# Editing a helical minibinder against a Pseudomonas OmpA-like protein

The starting design was a 65-residue minibinder that laid its second and third helices against an OmpA-like domain-containing protein from Pseudomonas. All structures and binding outcomes here were predicted by a model, not measured.

Target: MHDRRDVCADTPANTPVNNSGCPLPQYPVAAAAPPPEPAPEPTKTETIVLSDAGDVLFAFDKSDLSESAKASLTEISQRLKGSTLTSVQVAGHTDSKGSDAYNQKLSERRAHSVATFLGAEGIPAEKVSEVGYGESQPVADNGTDEGRAQNRRVELHVTH

Starting design: SIAGEYYRLLPLLEARPNMLAHAAIFRYNYEKELRKMASGKDVEAAEKDMRELIEIFREQWRRSQ

In silico complex, binder last:
């Protein structure tokens, strides 16, 4: 019994095989057609939001992470380390209480605290960027306590 | 001048691909304060905020080198 992939045989139909498995001149078996070149994988992005509407992220007017925020960031960090990671941008946001300059600085400090925590968890620093948006990007109504809690947030913009 | 410092700093931020978001935020907040000054109300507070914004983003630019 012969393995026909050795390029030793004519067409299979009705073609006898010889005794040493080698026969008749064999055309090179075309390698299985190369798989179509894969389409470039689309860039995979995801946004992870941590806000005060869930668990409190920072002490009042502070940039120190709460214990619940640390727990969430640890889980996120472990998932990111187990995946293909191109980059993560840490975007800090505030509500509208305070001046634009005050909130700009606060959001930068908060983004920095999160970025530092990710680095301590093993995310390479060259993949982490940080930016503070201050109050410029509200996602909810700054006129209500609930809306302000949603606006007090950090967004992780992850690219895989 | 404040305007002179802004126009010197903004292109520096825009020249770094990793700081394009910072440049957009800086422009947005500076123009917001400029509109407050143009209204004539709270001119001194707006001027103070504009100077602080310039220093915040200058420090960010310097750290990114």
């Amino acid at each position: 019994m012969h393995d026909r992939r050795d390029v030793c045989a004519d067409t299979p139909a009705n073609t006898p095989v010889n005794n040493s498995g080698c026969p008749l001149p064999q055309y090179p078996v075309a390698a299985a057609a190369p798989p179509p070149e894969p389409a470039p994988e689309p860039t995979k992005t995801e946004t992870i939001v941590l806000s005060d509407a869930g668990d409190v992220l920072f002490a009042f007017d502070k940039s120190d992470l709460s214990e619940s925020a640390k727990a969430s960031l640890t889980e996120i960090s472990q998932r990111l380390k187990g995946s293909t990671l191109t980059s993560v941008q840490v975007a800090g946001h505030t509500d509208s209480k305070g001046s634009d300059a005050y909130n700009q600085k606060l959001s930068e400090r908060r983004a920095h605290s999160v970025a530092t925590f990710l680095g301590a968890e093993g995310i390479p620093a060259e993949k982490v960027s940080e930016v503070g948006y201050g109050e410029s990007q509200p996602v909810a109504d700054n006129g209500t306590d609930e809306g302000r809690a949603q606006n007090r947030r950090v967004e992780l913009h992850v690219t895989h | 001048s404040i305007a002179g410092e802004y126009y010197r700093l903004l292109p520096l931020l825009e020249a770094r691909p990793n700081m394009l978001a910072h440049a957009a935020i800086f422009r947005y907040n500076y123009e917001k304060e400029l509109r407050k000054m143009a209204s004539g109300k709270d001119v001194e507070a707006a001027e103070k905020d504009m100077r602080e914004l310039i220093e915040i983003f200058r420090e960010q630019w310097r750290r990114s080198q």

From binder helix 2, His22, Ile25 and Tyr28 met a target strand and loop, at Glu130, Val131, Tyr133 and Ser136. Further along, Lys32 and Lys36 formed salt bridges with target Asp100, which also lay near the binder's like-charged Glu33. Binder helix 3 used Glu52, Leu53, Ile56, Phe57 and Gln60 to cover a target helix bearing Ala101, Gln104, Lys105 and Glu108.

Each trial edited the binder and was compared with the working design, the best so far.

## Trial 1: I25L + K36N + Q60N

Ile25 packed on target Tyr133, Lys36 paired with Asp100, and Gln60 hydrogen-bonded to Glu108. With all three replaced, the design ranked worse. In a shifted pose, Leu25 and Asn60 kept their partners and binder Asn29 gained a hydrogen bond to target Gln104. Neutral Asn36 lost the salt bridge, one possible cost among several.

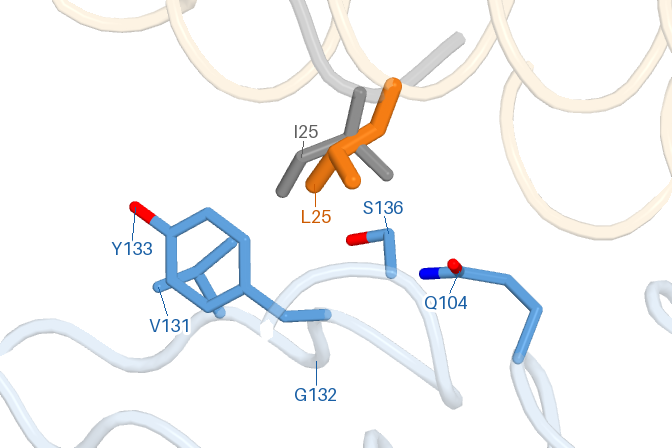
I25L near target Val131 and Tyr133, with the old side chain gray, the new one orange and target residues blue. Here and below, any dashes link polar atoms that lie close in one sampled model; some don't hold up in repeat predictions, and the text doesn't count them.

## Trial 2: A21P

Ala21 only grazed target Gln89, Val131 and Tyr133. Proline was predicted to be deleterious, and the binder's placement became uncertain. Lacking a backbone NH, proline may have disturbed helix 2.

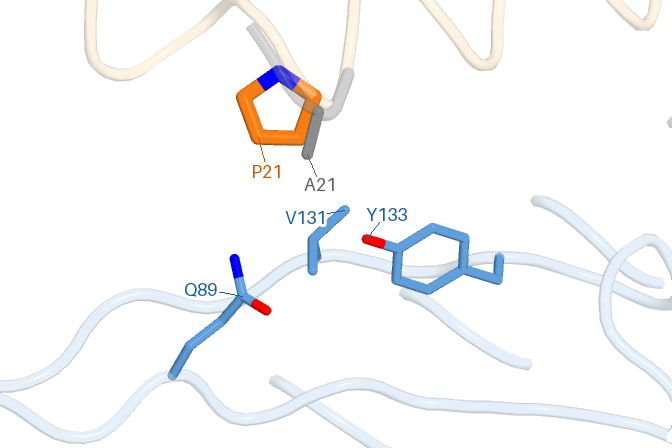
A21P beside target Gln89, Val131 and Tyr133.

## Trial 3: L34Q

Leu34, in helix 2, had no lasting contact with the target. The modelled interface deteriorated. Gln34 made none either, though the pose moved, so the contacts leave this result unexplained.

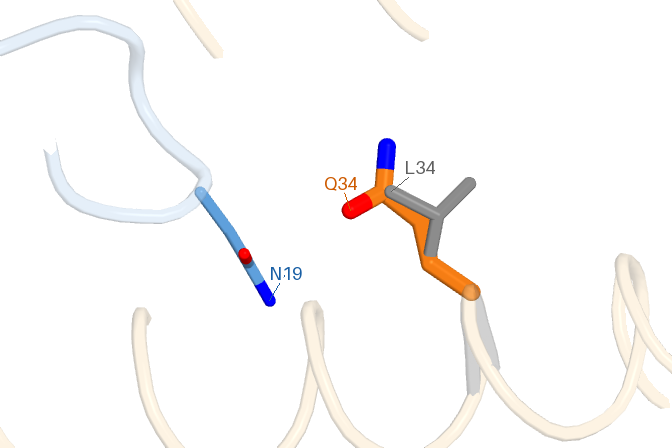
L34Q and target Asn19, with the old binder laid onto the new pose.

## Trial 4: Y28E + E52A + F57Y

Tyr28 rested on target Ser136, Glu52 on Ala101 and Phe57 on Gln104. This combination ranked far worse and gave no reliable pose. Three packing contacts changed at once, so no single edit could be blamed.

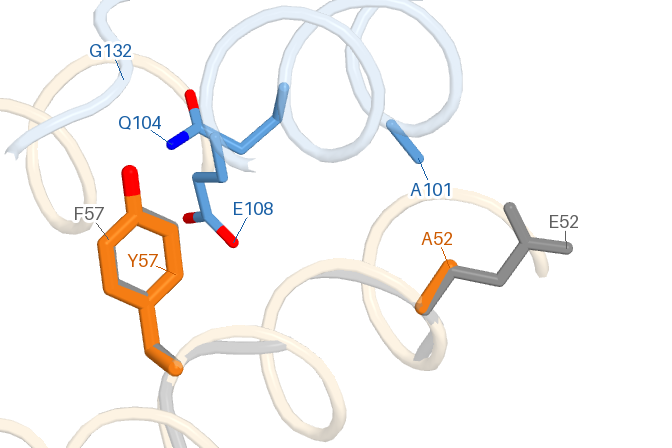
F57Y and E52A overlaid on the earlier pose, near target Ala101 and Gln104.

## Trial 5: I25L + Y28L + L53A

Ile25 and Tyr28 touched target Tyr133 and Ser136, while Leu53 covered Ala101 and Gln104. The edits were predicted to destabilize the complex severely. No dependable arrangement emerged, perhaps because both helices lost bulk at the interface.

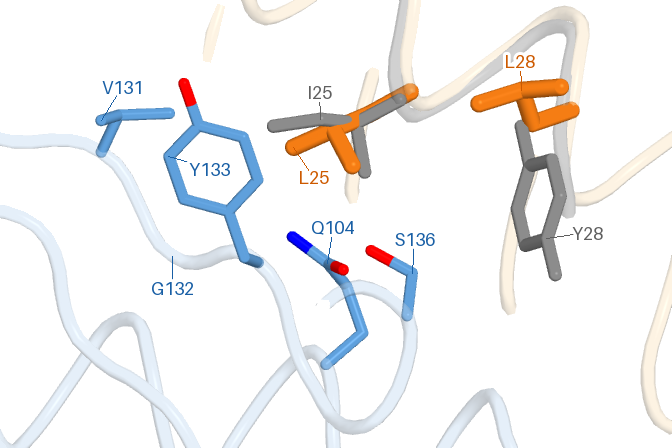
I25L and Y28L overlaid on the earlier pose, near target Tyr133 and Ser136.

## Trial 6: Y28K

Here lysine alone replaced the ring lying against target Ser136. The modelled interface deteriorated sharply, leaving the pose in doubt. This version of the binder may have relied on that ring's packing.

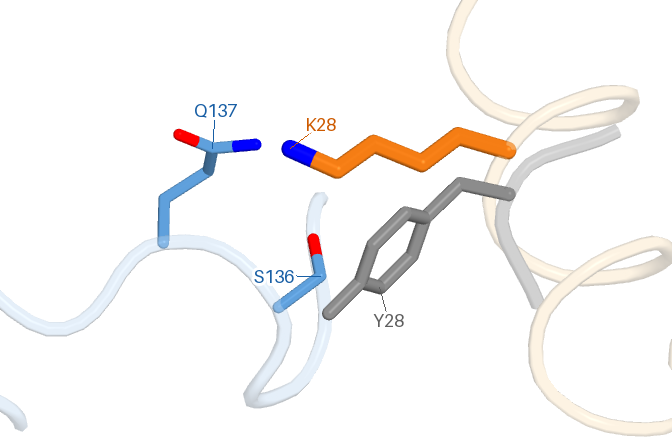
Y28K beside target Ser136 and Gln137.

## Trial 7: E52R

Glu52 packed on target Ala101. Reversing its charge ranked far worse, and the model could not settle on a placement. Arginine may have been repelled by nearby target Lys105.

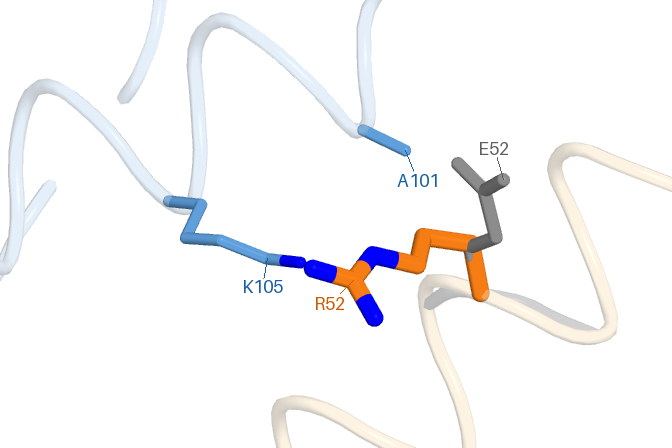
E52R overlaid on the earlier pose, near target Ala101 and Lys105.

## Trial 8: L53K

Leu53 lay over target Ala101 and Gln104. Lysine was predicted to be strongly deleterious, with no trustworthy pose. A charged group is costly to bury, which probably made it a poor substitute here.

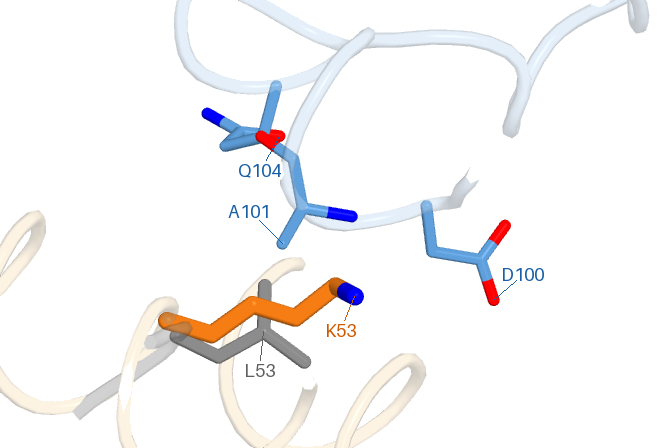
L53K overlaid on the earlier pose, near target Ala101 and Gln104.

## Trial 9: K32D

Lys32 both packed against target Asp100 and formed a salt bridge with it. With aspartate, the design ranked far worse and lacked a clear pose. Attraction had likely turned into repulsion.

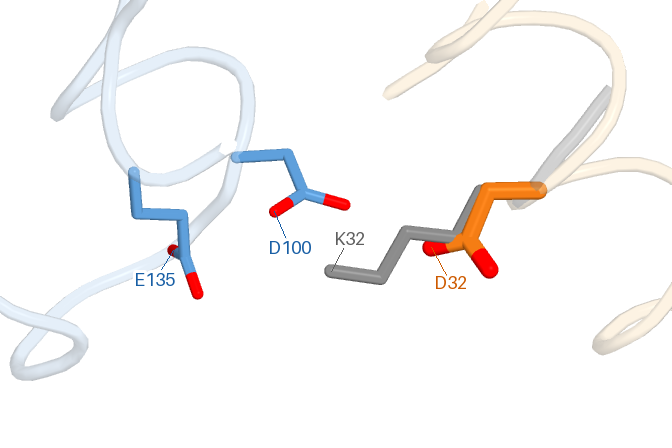
K32D overlaid on the earlier pose, facing target Asp100 and Glu135.

## Trial 10: N29Q + E33M + L53K

Asn29 brushed target Asp100 and Gln104, Glu33 sat near Asp100, and Leu53 covered Ala101 and Gln104. The modelled interface deteriorated badly and its geometry became uncertain. Any relief from removing Glu33's charge did not rescue a design carrying L53K.

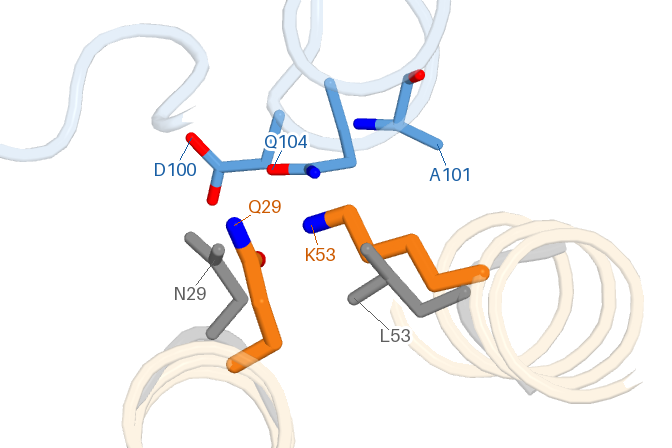
L53K and N29Q overlaid on the earlier pose, near target Asp100, Ala101 and Gln104.

## Trial 11: I25L

Ile25, the contact with target Tyr133, now changed by itself. Leucine ranked worse, and the binder could not be placed with confidence. The two residues are isomers, so branching shape may have mattered.

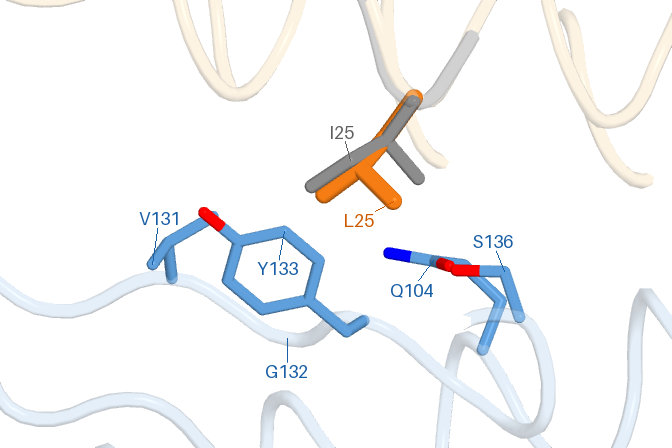
I25L overlaid on the earlier pose, near target Val131 and Tyr133.

## Trial 12: H22W + K36H + E52V

His22 touched target Val131 and hydrogen-bonded to the Glu130 backbone, Lys36 paired with Asp100, and Glu52 met Ala101. The set was predicted to destabilize the complex greatly, and no firm pose remained. Tryptophan's bulk or the loss of lysine's charge could have contributed.

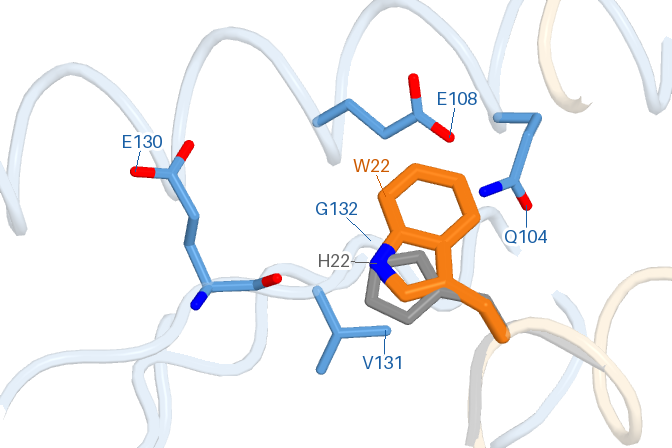
H22W overlaid on the earlier pose, near target Glu108, Glu130 and Val131.

## Trial 13: A21P + Y28K

Ala21 skimmed target Gln89, Val131 and Tyr133, and Tyr28 leaned on Ser136. Together the edits ranked far worse, without a convincing pose. Each had been unfavorable alone, and neither compensated for the other.

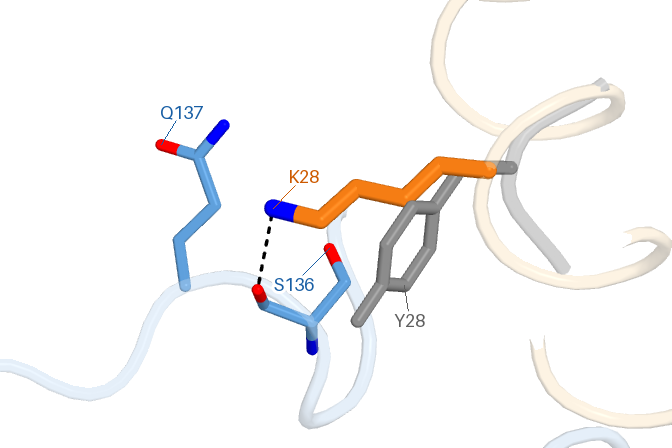
Y28K, one edit of the pair, beside target Ser136 and Gln137.

## Trial 14: Q60I

Gln60 packed on target Glu108 and hydrogen-bonded to it. Isoleucine was predicted to be deleterious and left the placement unresolved. A short, branched, wholly nonpolar side chain may suit this acidic neighbor poorly.

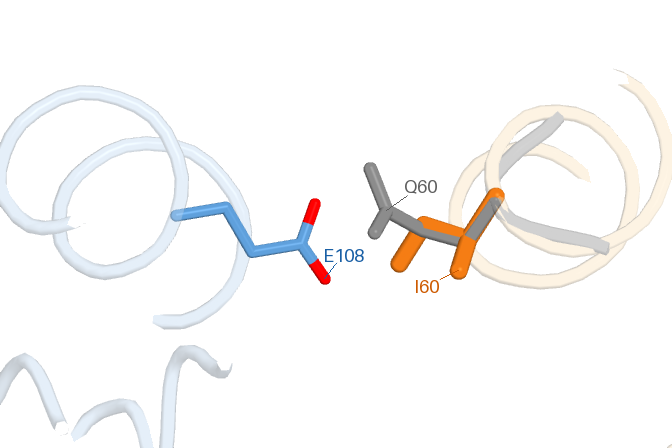
Q60I overlaid on the earlier pose, beside target Glu108.

## Trial 15: I25V + K32R + Q60Y

Ile25 met target Tyr133, Lys32 paired with Asp100, and Gln60 bonded to Glu108. The modelled interface improved, and all three edits entered the working design.

In a shifted pose, Val25 still packed on Tyr133, Arg32 bridged both Asp100 and Glu135, and Tyr60 lay against Glu108 without the hydrogen bond. Binder His22 switched its hydrogen bond from target Glu130 to Glu108, Ala21 settled on Val131, and Leu53 lost its target contacts. Better pairing with the acidic residues may have helped, but no edit was isolated.

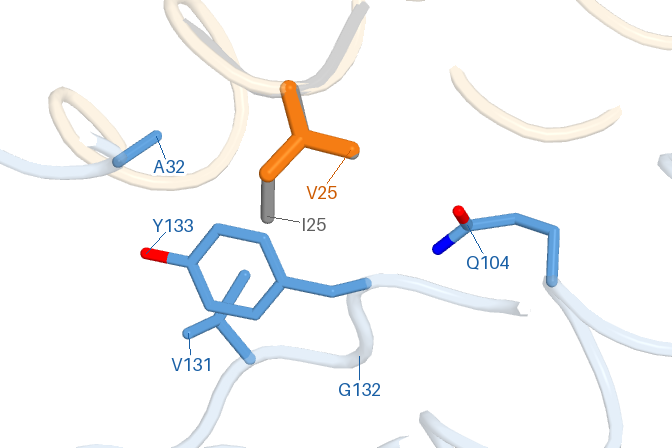
I25V near target Val131 and Tyr133, with the old binder laid onto the new pose.

## Trial 16: N29H

Asn29 now made only glancing contact with target Gln104 and Ser136. Histidine ranked far better and was carried forward. His29 hydrogen-bonded to Gln104, and as the pose adjusted, binder Leu53 packed on Asp100, Ala101 and Gln104. The larger polar ring probably spanned a gap that asparagine barely crossed, helping to seat both helices.

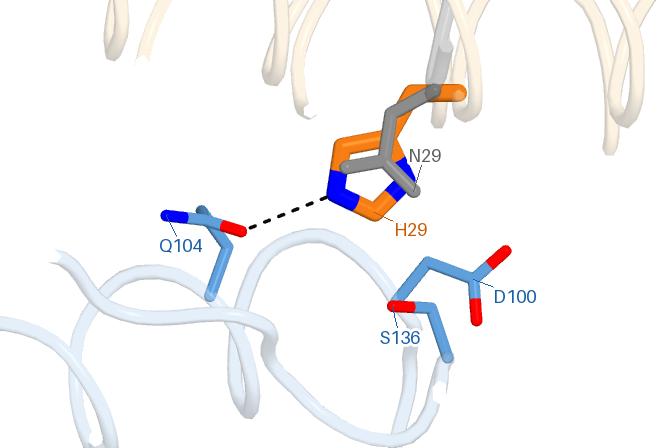
N29H among target Asp100, Gln104 and Ser136.

## Trial 17: H22I + Y28R + Y30F

His22 bonded to target Glu108 and packed on Val131, Tyr28 touched Ser136, and Tyr30 had no regular target partner. The trio was predicted to be strongly deleterious, and the pose became unreliable. Isoleucine cannot supply histidine's hydrogen bond, a plausible but unisolated cause.

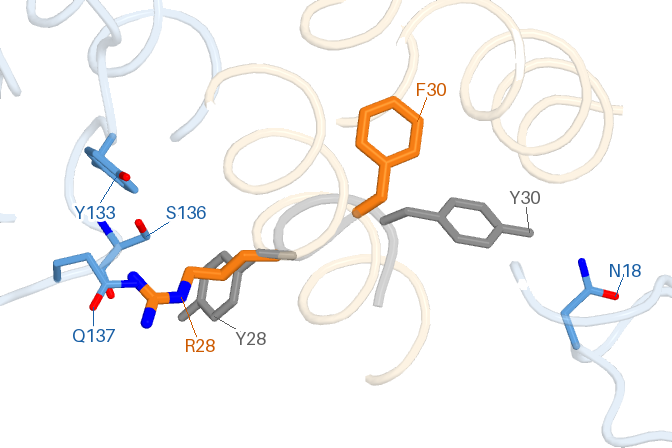
Y28R and Y30F overlaid on the earlier pose, with target Asn18, Tyr133 and Ser136.

## Trial 18: Y7D + Y28M + F57P

Tyr7, in helix 1, packed on target Pro23, Tyr28 on Ser136 and Phe57 on Gln104. The variant ranked far worse, with no assured placement. It gave up three aromatic contacts, and proline may also have broken helix 3.

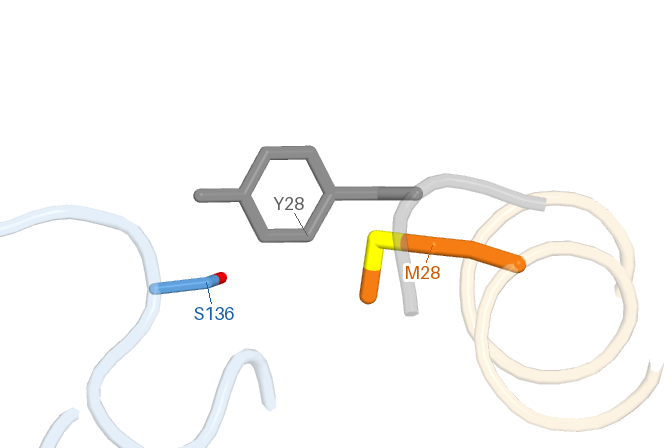
Y28M beside target Ser136.

## Trial 19: Y28K + R32K

Tyr28 still rested on target Ser136, and Arg32 bridged Asp100 and Glu135. The pair was predicted to stabilize the complex and joined the working design. The pose shifted, with Lys32 keeping both salt bridges and also packing on Asp100, while Lys28 had no persistent target contact.

Y28K alone had been strongly unfavorable in the starting design, which also had Lys32. The edits accepted since then may have made the tyrosine dispensable, though neither lysine can be credited separately.

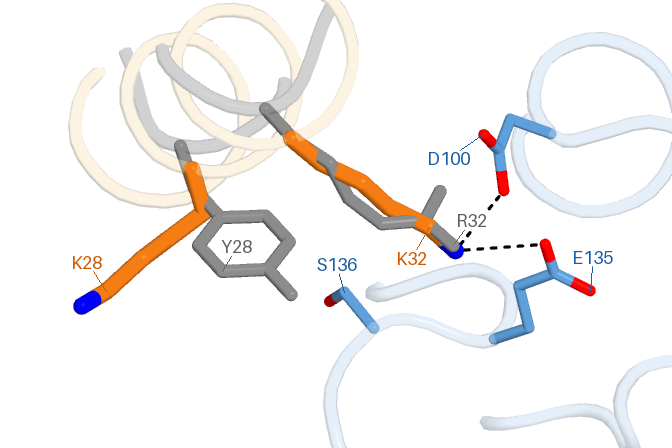
R32K and Y28K near target Asp100, Glu135 and Ser136.

## The resulting design

Best design overall: SIAGEYYRLLPLLEARPNMLAHAAVFRKHYEKELRKMASGKDVEAAEKDMRELIEIFREYWRRSQ

It carried I25V + Y28K + N29H + Q60Y, with position 32 back to lysine. It ranked far better than the start, and its interface was predicted with confidence.

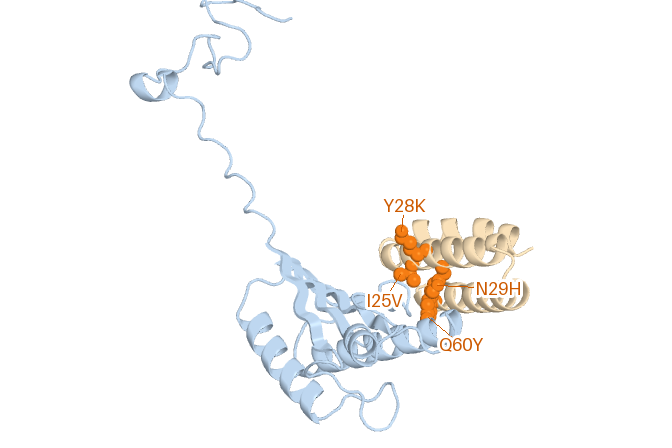
The final complex, with the target pale blue, the binder pale orange and side chains that differ from the start as orange spheres.

## What this target wants from a binder

The predictions favor positive charge at binder positions 32 and 36, both facing target Asp100, with 32 also reaching Glu135. They favor polar rings that can hydrogen-bond, with His22 meeting target Glu108 and His29 meeting Gln104. His29 was the clearest single gain.

Around these, the favored design used hydrophobic and aromatic packing. Binder Leu53, Ile56, Phe57 and Tyr60 covered the target helix from Asp100 to Glu108, while the small Ala21 and Val25 fitted against Val131 and Tyr133. Binder Glu52 packed on Ala101, and Asp49 hydrogen-bonded to the Asp100 backbone despite their like charges.

The predictions argue against aspartate at binder position 32, arginine at 52, lysine at 53, leucine at 25, isoleucine at 60, glutamine at 34 and proline in the contacting helices. Position 28 depended on context: losing its tyrosine was tolerated only in one variant, after other contacts had been strengthened in the model.